The target is a HEPN domain-containing protein from Thermoproteota.

Target sequence: MEYLKENAEYFEKKAREAFEEGVYNFTLFFAEQALQLYIKYILVKTIGDYPKTHSFSTLFQILAEIIDSAYEFYDKYSELFELLEDAYITVRYFGRKYSKTTAEKILRLIDEFKEVFDKWL

Starting nanobody, numbered sequentially along the chain: EVQLVESGGGLVQPGGSLRLSCAASGGTSGLRVMGWFRQAPGKEREFVAAIVVLAGFTAYADSVKGRFTISADNSKNTAYLQMNSLKPEDTAVYYCAKYNEYEWSDWGQGTLVTVSS

Folding the sequences together gives this model.
């Protein structure tokens, strides 16, 4: 279970390093993986398992039944979560580039996620 | 305040089946996140299964995967544990609980399951 959190922290670190290097497509790529693993860590910590999916909507559907604030959080940031899902594919296979402004929003998303869900991390 | 009452325990032979029920009362809303735990004599209470009711997501301890099935029926305010292919090591008092965002709570008093020849 703790390896999920450790790996999430590693991917977050890589996302922030990519941002500082001006490589914004990899900022999103690593941020997607960090958030996936943070959510899965919370699920394992609370109910002992997580689904085999990369869908943030599916993960948050489950999380929202466990933690009430998760519904509002996903609803507020649903477009960014959709962008991250796309980046997992588009960066890896198609070389899509993203703006610095987009990458900044994604890093702030991680910050706000960790603040809202601090009690479970 | 939710009150949980387990039922359905009993004596069963190895390889047999049993269905446990966890009836909820006194709550203000339907079942959301429910779990089953068990405690064998001299051992700590251990996780068995959990259900996230509306999403339909279920989780199981490795020791019971493929043999036990957790379910819920909100029209009856009841969670269930279907236990198949029972083994002597499944002998325990089985408890249900509700997850309240932070911890498992509202524990029932338990129902005894004995698996022996």
């Amino acid at each position: 279970m703790e390896y999920l959190k450790e790996n999430a922290e590693y991917f977050e670190k890589k996302a922030r390093e990519a941002f500082e290097e001006g490589v914004y497509n990899f900022t999103l790529f690593f941020a997607e993986q960090a958030l996936q693993l943070y959510i899965k860590y919370i699920l394992v910590k609370t109910i002992g398992d997580y689904p085999k999916t990369h869908s943030f909507s599916t993960l948050f559907q489950i999380l929202a039944e466990i933690i009430d604030s998760a519904y509002e959080f996903y609803d507020k940031y649903s477009e960014l979560f959709e962008l991250l899902e796309d980046a997992y594919i588009t960066v890896r296979y198609f070389g899509r580039k993203y703006s610095k402004t987009t990458a900044e929003k994604i890093l702030r998303l991680i910050d706000e996620f960790k603040e809202v869900f601090d009690k479970w991390l | 305040e939710v009150q949980l009452v387990e039922s359905g325990g009993g004596l069963v032979q190895p390889g047999g089946s049993l269905r446990l029920s966890c009836a909820a009362s006194g709550g203000t809303s339907g079942l959301r996140v429910m779990g089953w735990f068990r405690q064998a004599p001299g051992k700590e209470r251990e996780f068995v299964a959990a259900i996230v009711v509306l999403a339909g997501f279920t989780a199981y301890a490795d020791s019971v995967k493929g043999r036990f099935t957790i379910s819920a029926d909100n029209s009856k305010n009841t969670a269930y544990l279907q236990m198949n292919s029972l083994k002597p090591e499944d002998t325990a008092v089985y408890y249900c609980a509700k997850y309240n965002e932070y911890e498992w709570s509202d524990w029932g008093q338990g129902t005894l399951v004995t698996v022996s020849s």

All structures and binding outcomes here were computed rather than measured, and they may be mistaken.

## Trial 1: p.Glu103Arg

The first substitution reversed the charge of the binder's Glu103, a CDR3 residue with no lasting target contact. The computation gave p.Glu103Arg weaker binding than the starting design, which remained the incumbent. The variant could not be placed reliably on the target, and the contacts did not explain why.

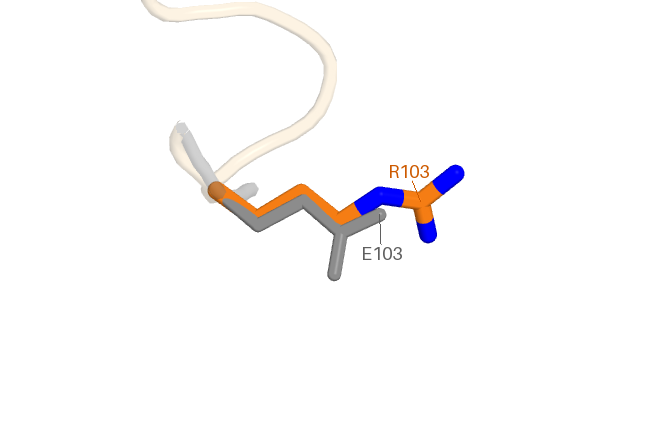
Close-up of p.Glu103Arg overlaid on the earlier pose, with the old side chain gray, the new one orange and no target residue (blue elsewhere) near enough to draw. Only one of the repeated predictions is pictured each time, with dashes for its possible hydrogen bonds; a bond that most other predictions lack is treated as absent in the text.

## Trial 2: p.Arg32His and p.Phe57Leu

In CDR1, Arg32 formed a salt bridge with target Asp68 and hydrogen-bonded to the backbone of Ala64 and Glu65. In CDR2, Phe57 rested against target Ile47, Asp49, Tyr50, Pro51 and Ile62. Upon p.Arg32His and p.Phe57Leu, the complex was predicted to form less readily, and both were dropped. No dependable arrangement emerged. Histidine is shorter than arginine and mostly uncharged, while leucine offers less surface than phenylalanine, so either could have been responsible.

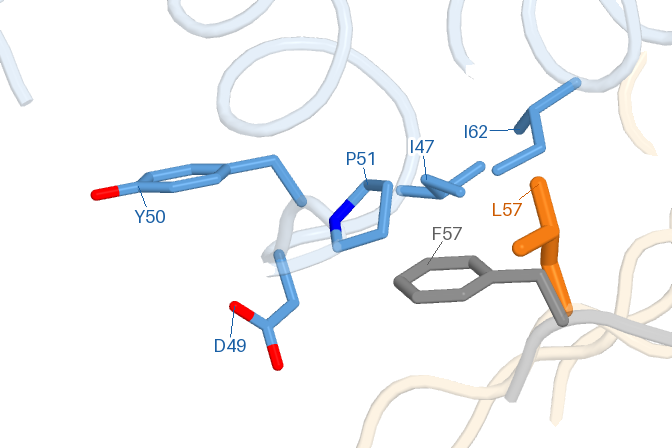
p.Phe57Leu overlaid on the earlier pose, with target Ile47, Asp49, Tyr50, Pro51 and Ile62.

## Trial 3: p.Arg32Ser and p.Tyr102Met

Arg32, the partner of target Asp68, became a small serine, and CDR3 Tyr102, which lay against target Trp120, became methionine. The predicted verdict was reduced binding, so the incumbent stayed. The variant's position was uncertain. Losing the salt bridge or the aromatic contact might have hurt, but the trial could not separate them.

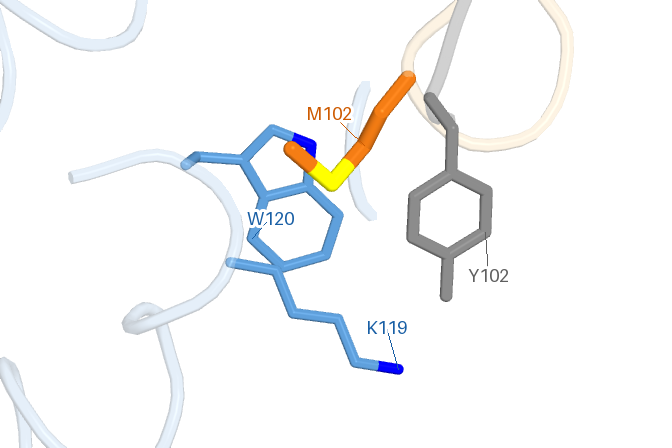
p.Tyr102Met overlaid on the earlier pose, with target Lys119 and Trp120.

## Trial 4: p.Phe57Ile

This substitution changed only Phe57, whose ring covered the target patch around Tyr50, Pro51 and Ile62. It compromised predicted affinity and was discarded. As in the variant carrying leucine here, no trustworthy complex was found. Greasiness alone was apparently insufficient, and the patch probably suited a broad, flat ring.

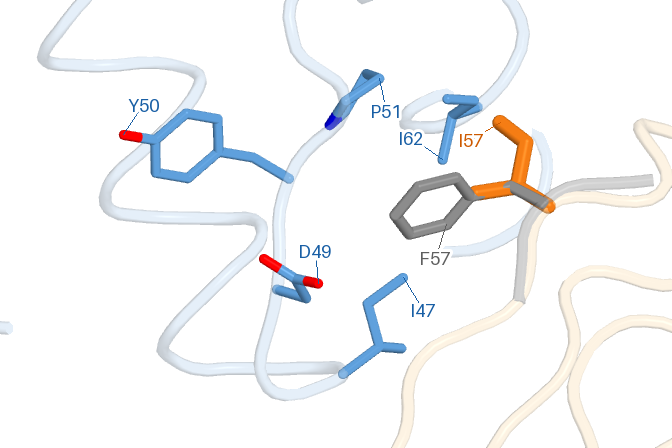
p.Phe57Ile overlaid on the earlier pose, with target Ile47, Asp49, Tyr50, Pro51 and Ile62.

## Trial 5: p.Ala55Ser

CDR2 Ala55 touched target Ile62 and hydrogen-bonded through its backbone to target Glu65. The binder with p.Ala55Ser was expected to bind about as avidly as the incumbent, which was retained. Serine kept the backbone bond and added a side-chain bond to Glu65, but lost the Ile62 contact. The polar gain and the nonpolar loss may have cancelled.

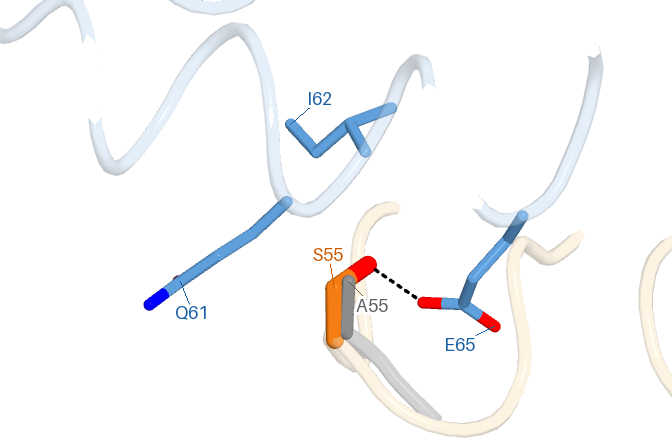
p.Ala55Ser with target Gln61, Ile62 and Glu65.

## Trial 6: p.Glu101Asn

CDR3 Glu101 leaned on target Ile67 and Asp68, hydrogen-bonded to the Asp68 backbone, and used its own backbone to bond with Trp120. Its negative charge also lay close to that of Asp68. Binding computed for p.Glu101Asn was weaker, and the substitution was set aside. The model found no convincing placement. Asparagine removed the like charge, but being one carbon shorter, it may have failed to reach the Asp68 backbone.

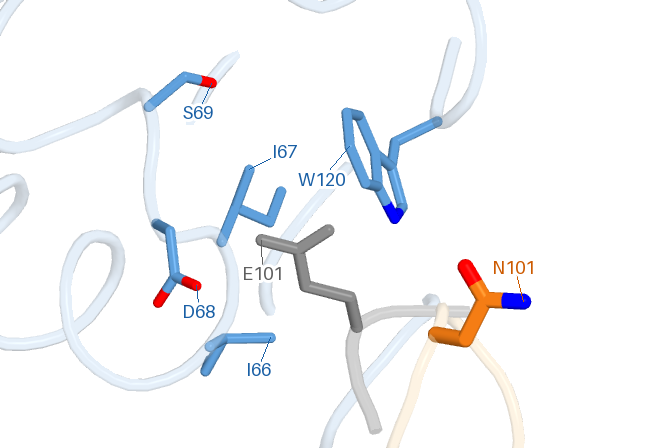
p.Glu101Asn overlaid on the earlier pose, with target Ile66, Ile67, Asp68, Ser69 and Trp120.

## Trial 7: p.Leu54His

CDR2 Leu54 lay against target Glu65 and hydrogen-bonded to it through the backbone. Upon p.Leu54His, the modelled complex formed less readily, so leucine stayed. The new contacts were too uncertain to read. A rigid, polar ring may have fitted poorly where leucine had covered the glutamate's carbon stem.

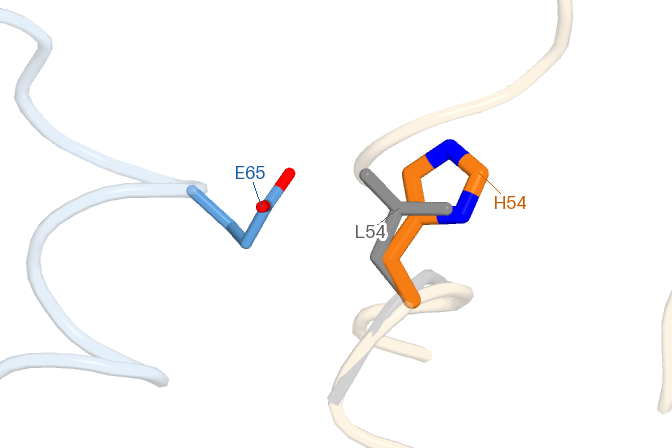
p.Leu54His with target Glu65.

## Trial 8: p.Val33Ile and p.Tyr102Val

CDR1 Val33, which touched target Glu65 and Ile66, grew by one carbon, while Tyr102, beside target Trp120, lost its ring. The computed verdict was reduced binding, and neither substitution was kept. The binder had no well-defined position. Crowding at 33 and lost surface at 102 were both plausible causes.

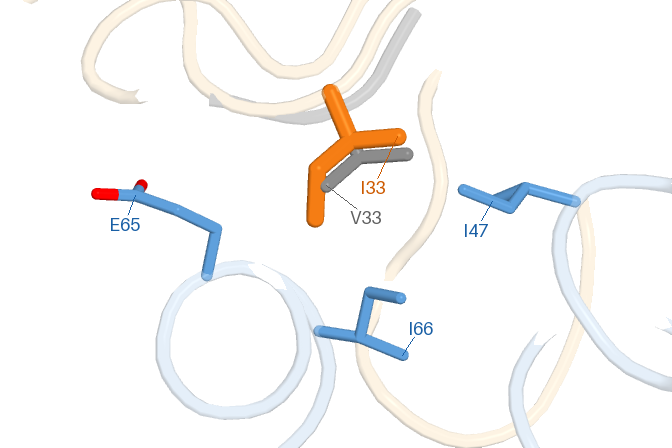
p.Val33Ile with target Ile47, Glu65 and Ile66.

## Trial 9: p.Ala55Leu

Ala55, next to target Ile62 and Glu65, received a larger nonpolar side chain. The p.Ala55Leu substitution lowered predicted affinity and was rejected. No reliable complex was obtained. Since serine had been tolerated, the likely limit here was size.

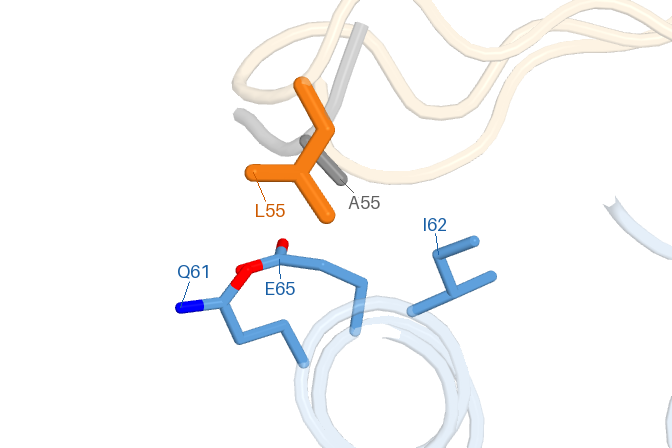
p.Ala55Leu with target Gln61, Ile62 and Glu65.

## Trial 10: p.Arg32Lys and p.Glu101Gln

Both residues faced target Asp68, Arg32 with an opposite charge and Glu101 with a like one. The binder with p.Arg32Lys and p.Glu101Gln was expected to bind more avidly than the incumbent, and replaced it.

Lys32 kept the salt bridge but gave up the bonds to the target backbone. Gln101 preserved glutamate's packing and hydrogen bonds, shed the repulsion and added a bond to the Asp68 side chain. Unlike asparagine, glutamine removes the charge without shortening the reach. That was a plausible explanation, although neither substitution was tested alone.

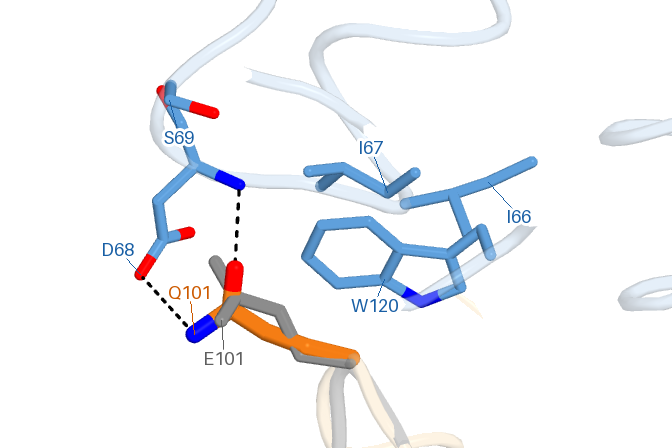
p.Glu101Gln with target Ile66, Ile67, Asp68, Ser69 and Trp120.

## Trial 11: p.Val53Pro

In the new incumbent, CDR2 Val53 only grazed target Glu65. Binding computed for p.Val53Pro was essentially unaltered, and valine was retained. Proline made no persistent contact, but its neighbors changed. Binder Leu54 and Ala55 lost their backbone bonds to Glu65, Val52 left target Ile62, and Ala55 met target Gln61. The loop seemed able to rearrange at little net cost.

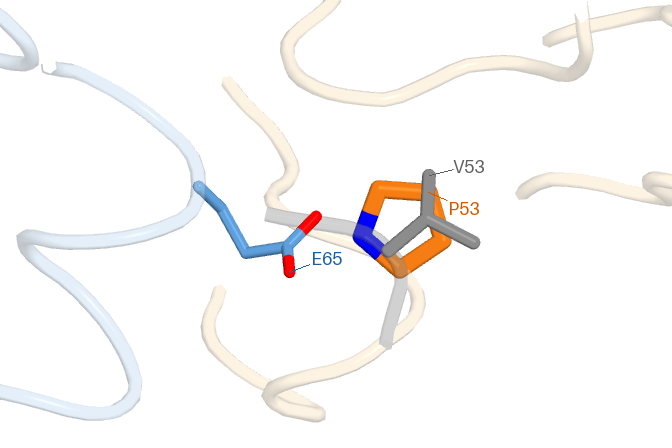
p.Val53Pro with target Glu65.

## Trial 12: p.Ala59Ser

CDR2 Ala59 lay just within reach of target Ile47 and Asp49. Upon p.Ala59Ser, the complex was predicted to form more readily, and this design became the incumbent. The new hydroxyl hydrogen-bonded to the Ile47 backbone, probably turning a marginal contact into a useful one with little added bulk. Elsewhere, binder Gln101 settled against target Trp120 and Tyr102 against target Lys119, while Lys32 lost its salt bridge.

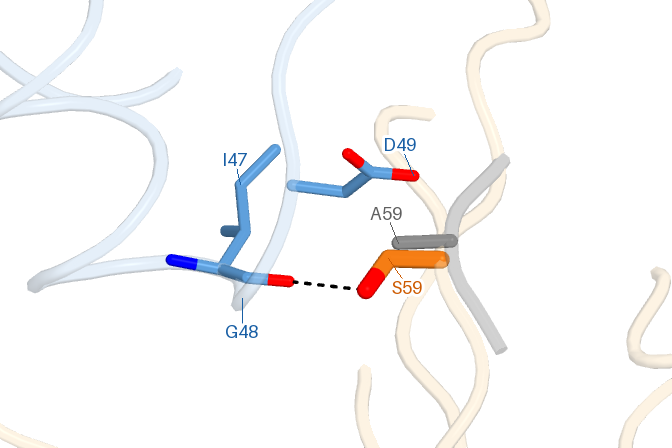
p.Ala59Ser with target Ile47, Gly48 and Asp49.

## Trial 13: p.Lys32His

The binder's Lys32 now rested against target Glu65. The predicted verdict on p.Lys32His was reduced binding, so lysine stayed. Histidine hydrogen-bonded to Glu65, and binder Val52 gained contact with target Ile47, but these did not compensate. A long, positive side chain probably suited the acidic surroundings of Glu65 and Asp68 even without a steady salt bridge.

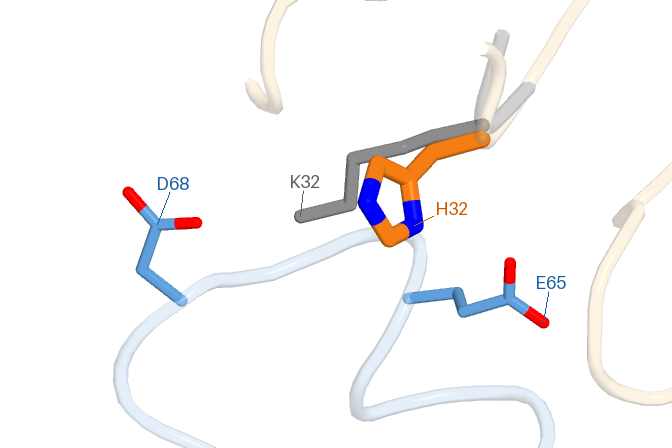
p.Lys32His with target Glu65 and Asp68.

## Trial 14: p.Tyr99His and p.Tyr102Ser

In CDR3, Tyr99 lay against target Thr46 and Ile66, and Tyr102 against target Lys119 and Trp120. Together, p.Tyr99His and p.Tyr102Ser compromised modelled affinity and were dropped.

His99 kept only Thr46, Ser102 hardly reached its partners, and Gln101 stopped packing against Trp120. The Lys32 salt bridge returned, and binder Ala50 and Ser59 picked up contacts with target Ile47 and Asp49, respectively. Poorer coverage of Trp120 may have outweighed these gains, though histidine could also have contributed.

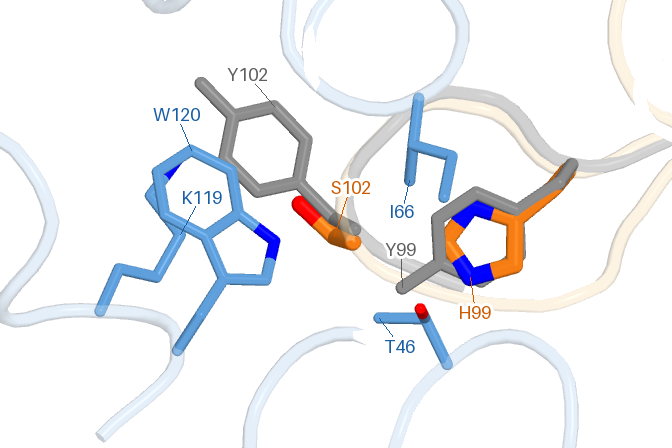
p.Tyr99His and p.Tyr102Ser with target Thr46, Ile66, Lys119 and Trp120.

## Trial 15: p.Val33Lys

This substitution put a long, charged side chain in place of Val33, which touched target Glu65 and Ile66. The binder with p.Val33Lys was expected to bind far less avidly than the incumbent and was discarded. It could not be positioned with any certainty. Despite the nearby glutamate, forcing a charge into a snug spot against Ile66 was probably costly.

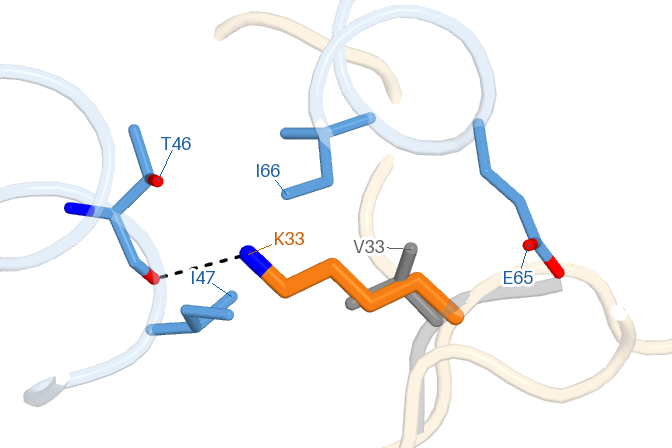
p.Val33Lys with target Thr46, Ile47, Glu65 and Ile66.

## Trial 16: p.Ser59His and p.Tyr99Gln

Ser59 hydrogen-bonded to the backbone of target Ile47, and Tyr99 touched target Thr46 and Ile66. The computation gave p.Ser59His with p.Tyr99Gln weaker binding, leaving the incumbent in place.

His59 bonded to the Gly48 backbone instead and lay against Gly48 and Asp49. Gln99 bonded to the Thr46 backbone, while binder Trp104 lost its own bond there. Lys32 regained its salt bridge and Val52 reached Ile47. The new hydrogen bonds largely replaced existing ones while tyrosine's packing disappeared, which might explain the result, though neither substitution could be singled out.

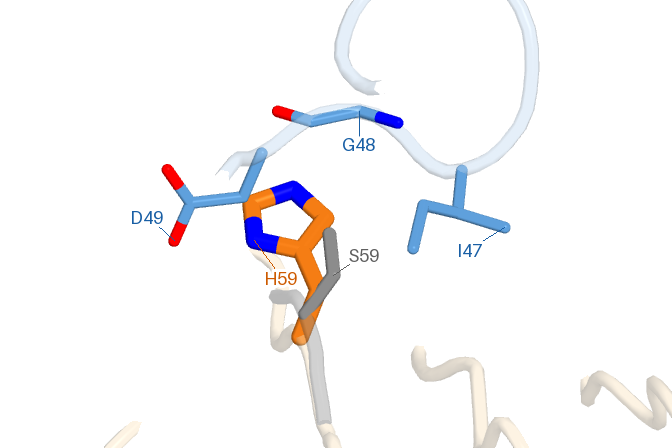
p.Ser59His with target Ile47, Gly48 and Asp49.

## Trial 17: p.Tyr99Arg

Tyr99, against target Thr46 and Ile66, was replaced on its own. Upon p.Tyr99Arg, the complex was predicted to form far more readily, and the substitution was kept.

Arg99 touched only Thr46. Binder Val52 gained target Ile47, while Val33 lost Glu65 and Trp104 lost its bond to the Thr46 backbone. These contacts did not explain so large a gain. Arginine's charge, absent from glutamine and mostly from histidine, may have complemented this acidic face, but it formed no salt bridge.

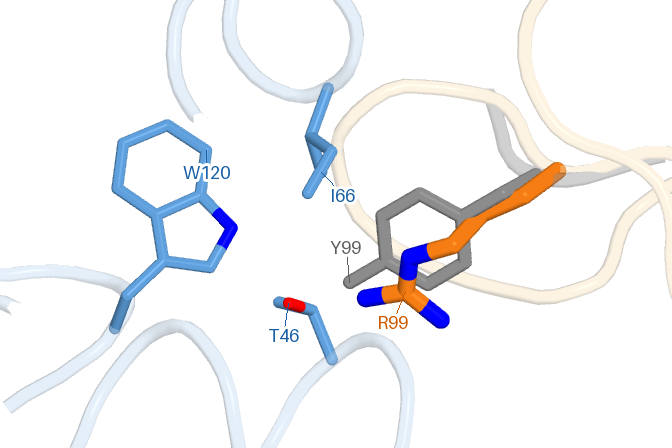
p.Tyr99Arg with target Thr46, Ile66 and Trp120.

## What the target wants from a binder

The best design carried p.Arg32Lys, p.Ala59Ser, p.Tyr99Arg and p.Glu101Gln. Its modelled interface was well defined, and its predicted binding was far stronger than at the start.

Final sequence: EVQLVESGGGLVQPGGSLRLSCAASGGTSGLKVMGWFRQAPGKEREFVAAIVVLAGFTSYADSVKGRFTISADNSKNTAYLQMNSLKPEDTAVYYCAKRNQYEWSDWGQGTLVTVSS

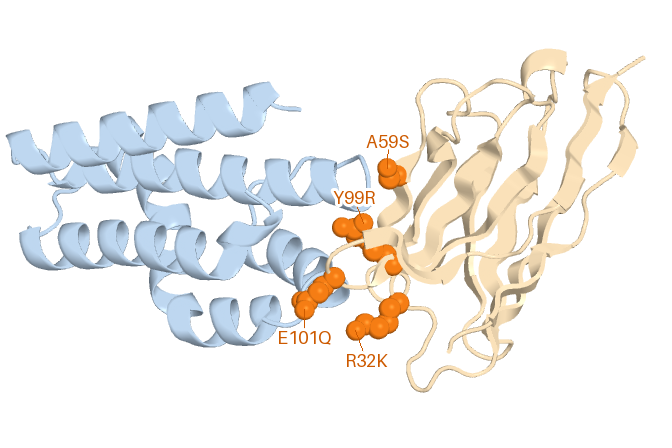
The final complex, with the target pale blue, the binder pale orange and the side chains that differ from the start as orange spheres.

The predictions favored a nonpolar core, with binder Val33 against target Ile66, Val52 among Ile47, Ile62, Glu65 and Ile66, and an aromatic Phe57 over the Tyr50 and Pro51 patch. Around it, they favored leucine at 54 and a small residue at 55, both presenting their backbones to target Glu65, and serine at 59 for the Ile47 backbone.

In CDR3, they favored arginine at 99 beside target Thr46, and a neutral, full-length glutamine at 101 for Asp68. Tyrosine at 102 covered Lys119 and Trp120, although it was only ever replaced alongside another residue. A long, positive side chain also seemed preferable at 32.

The changes to avoid, according to the predictions, were lysine at 33, histidine at 32 or 54, bulk at 55, loss of the ring at 57 and shortening at 101. Positive charge was no general remedy, since arginine at 103 also weakened predicted binding.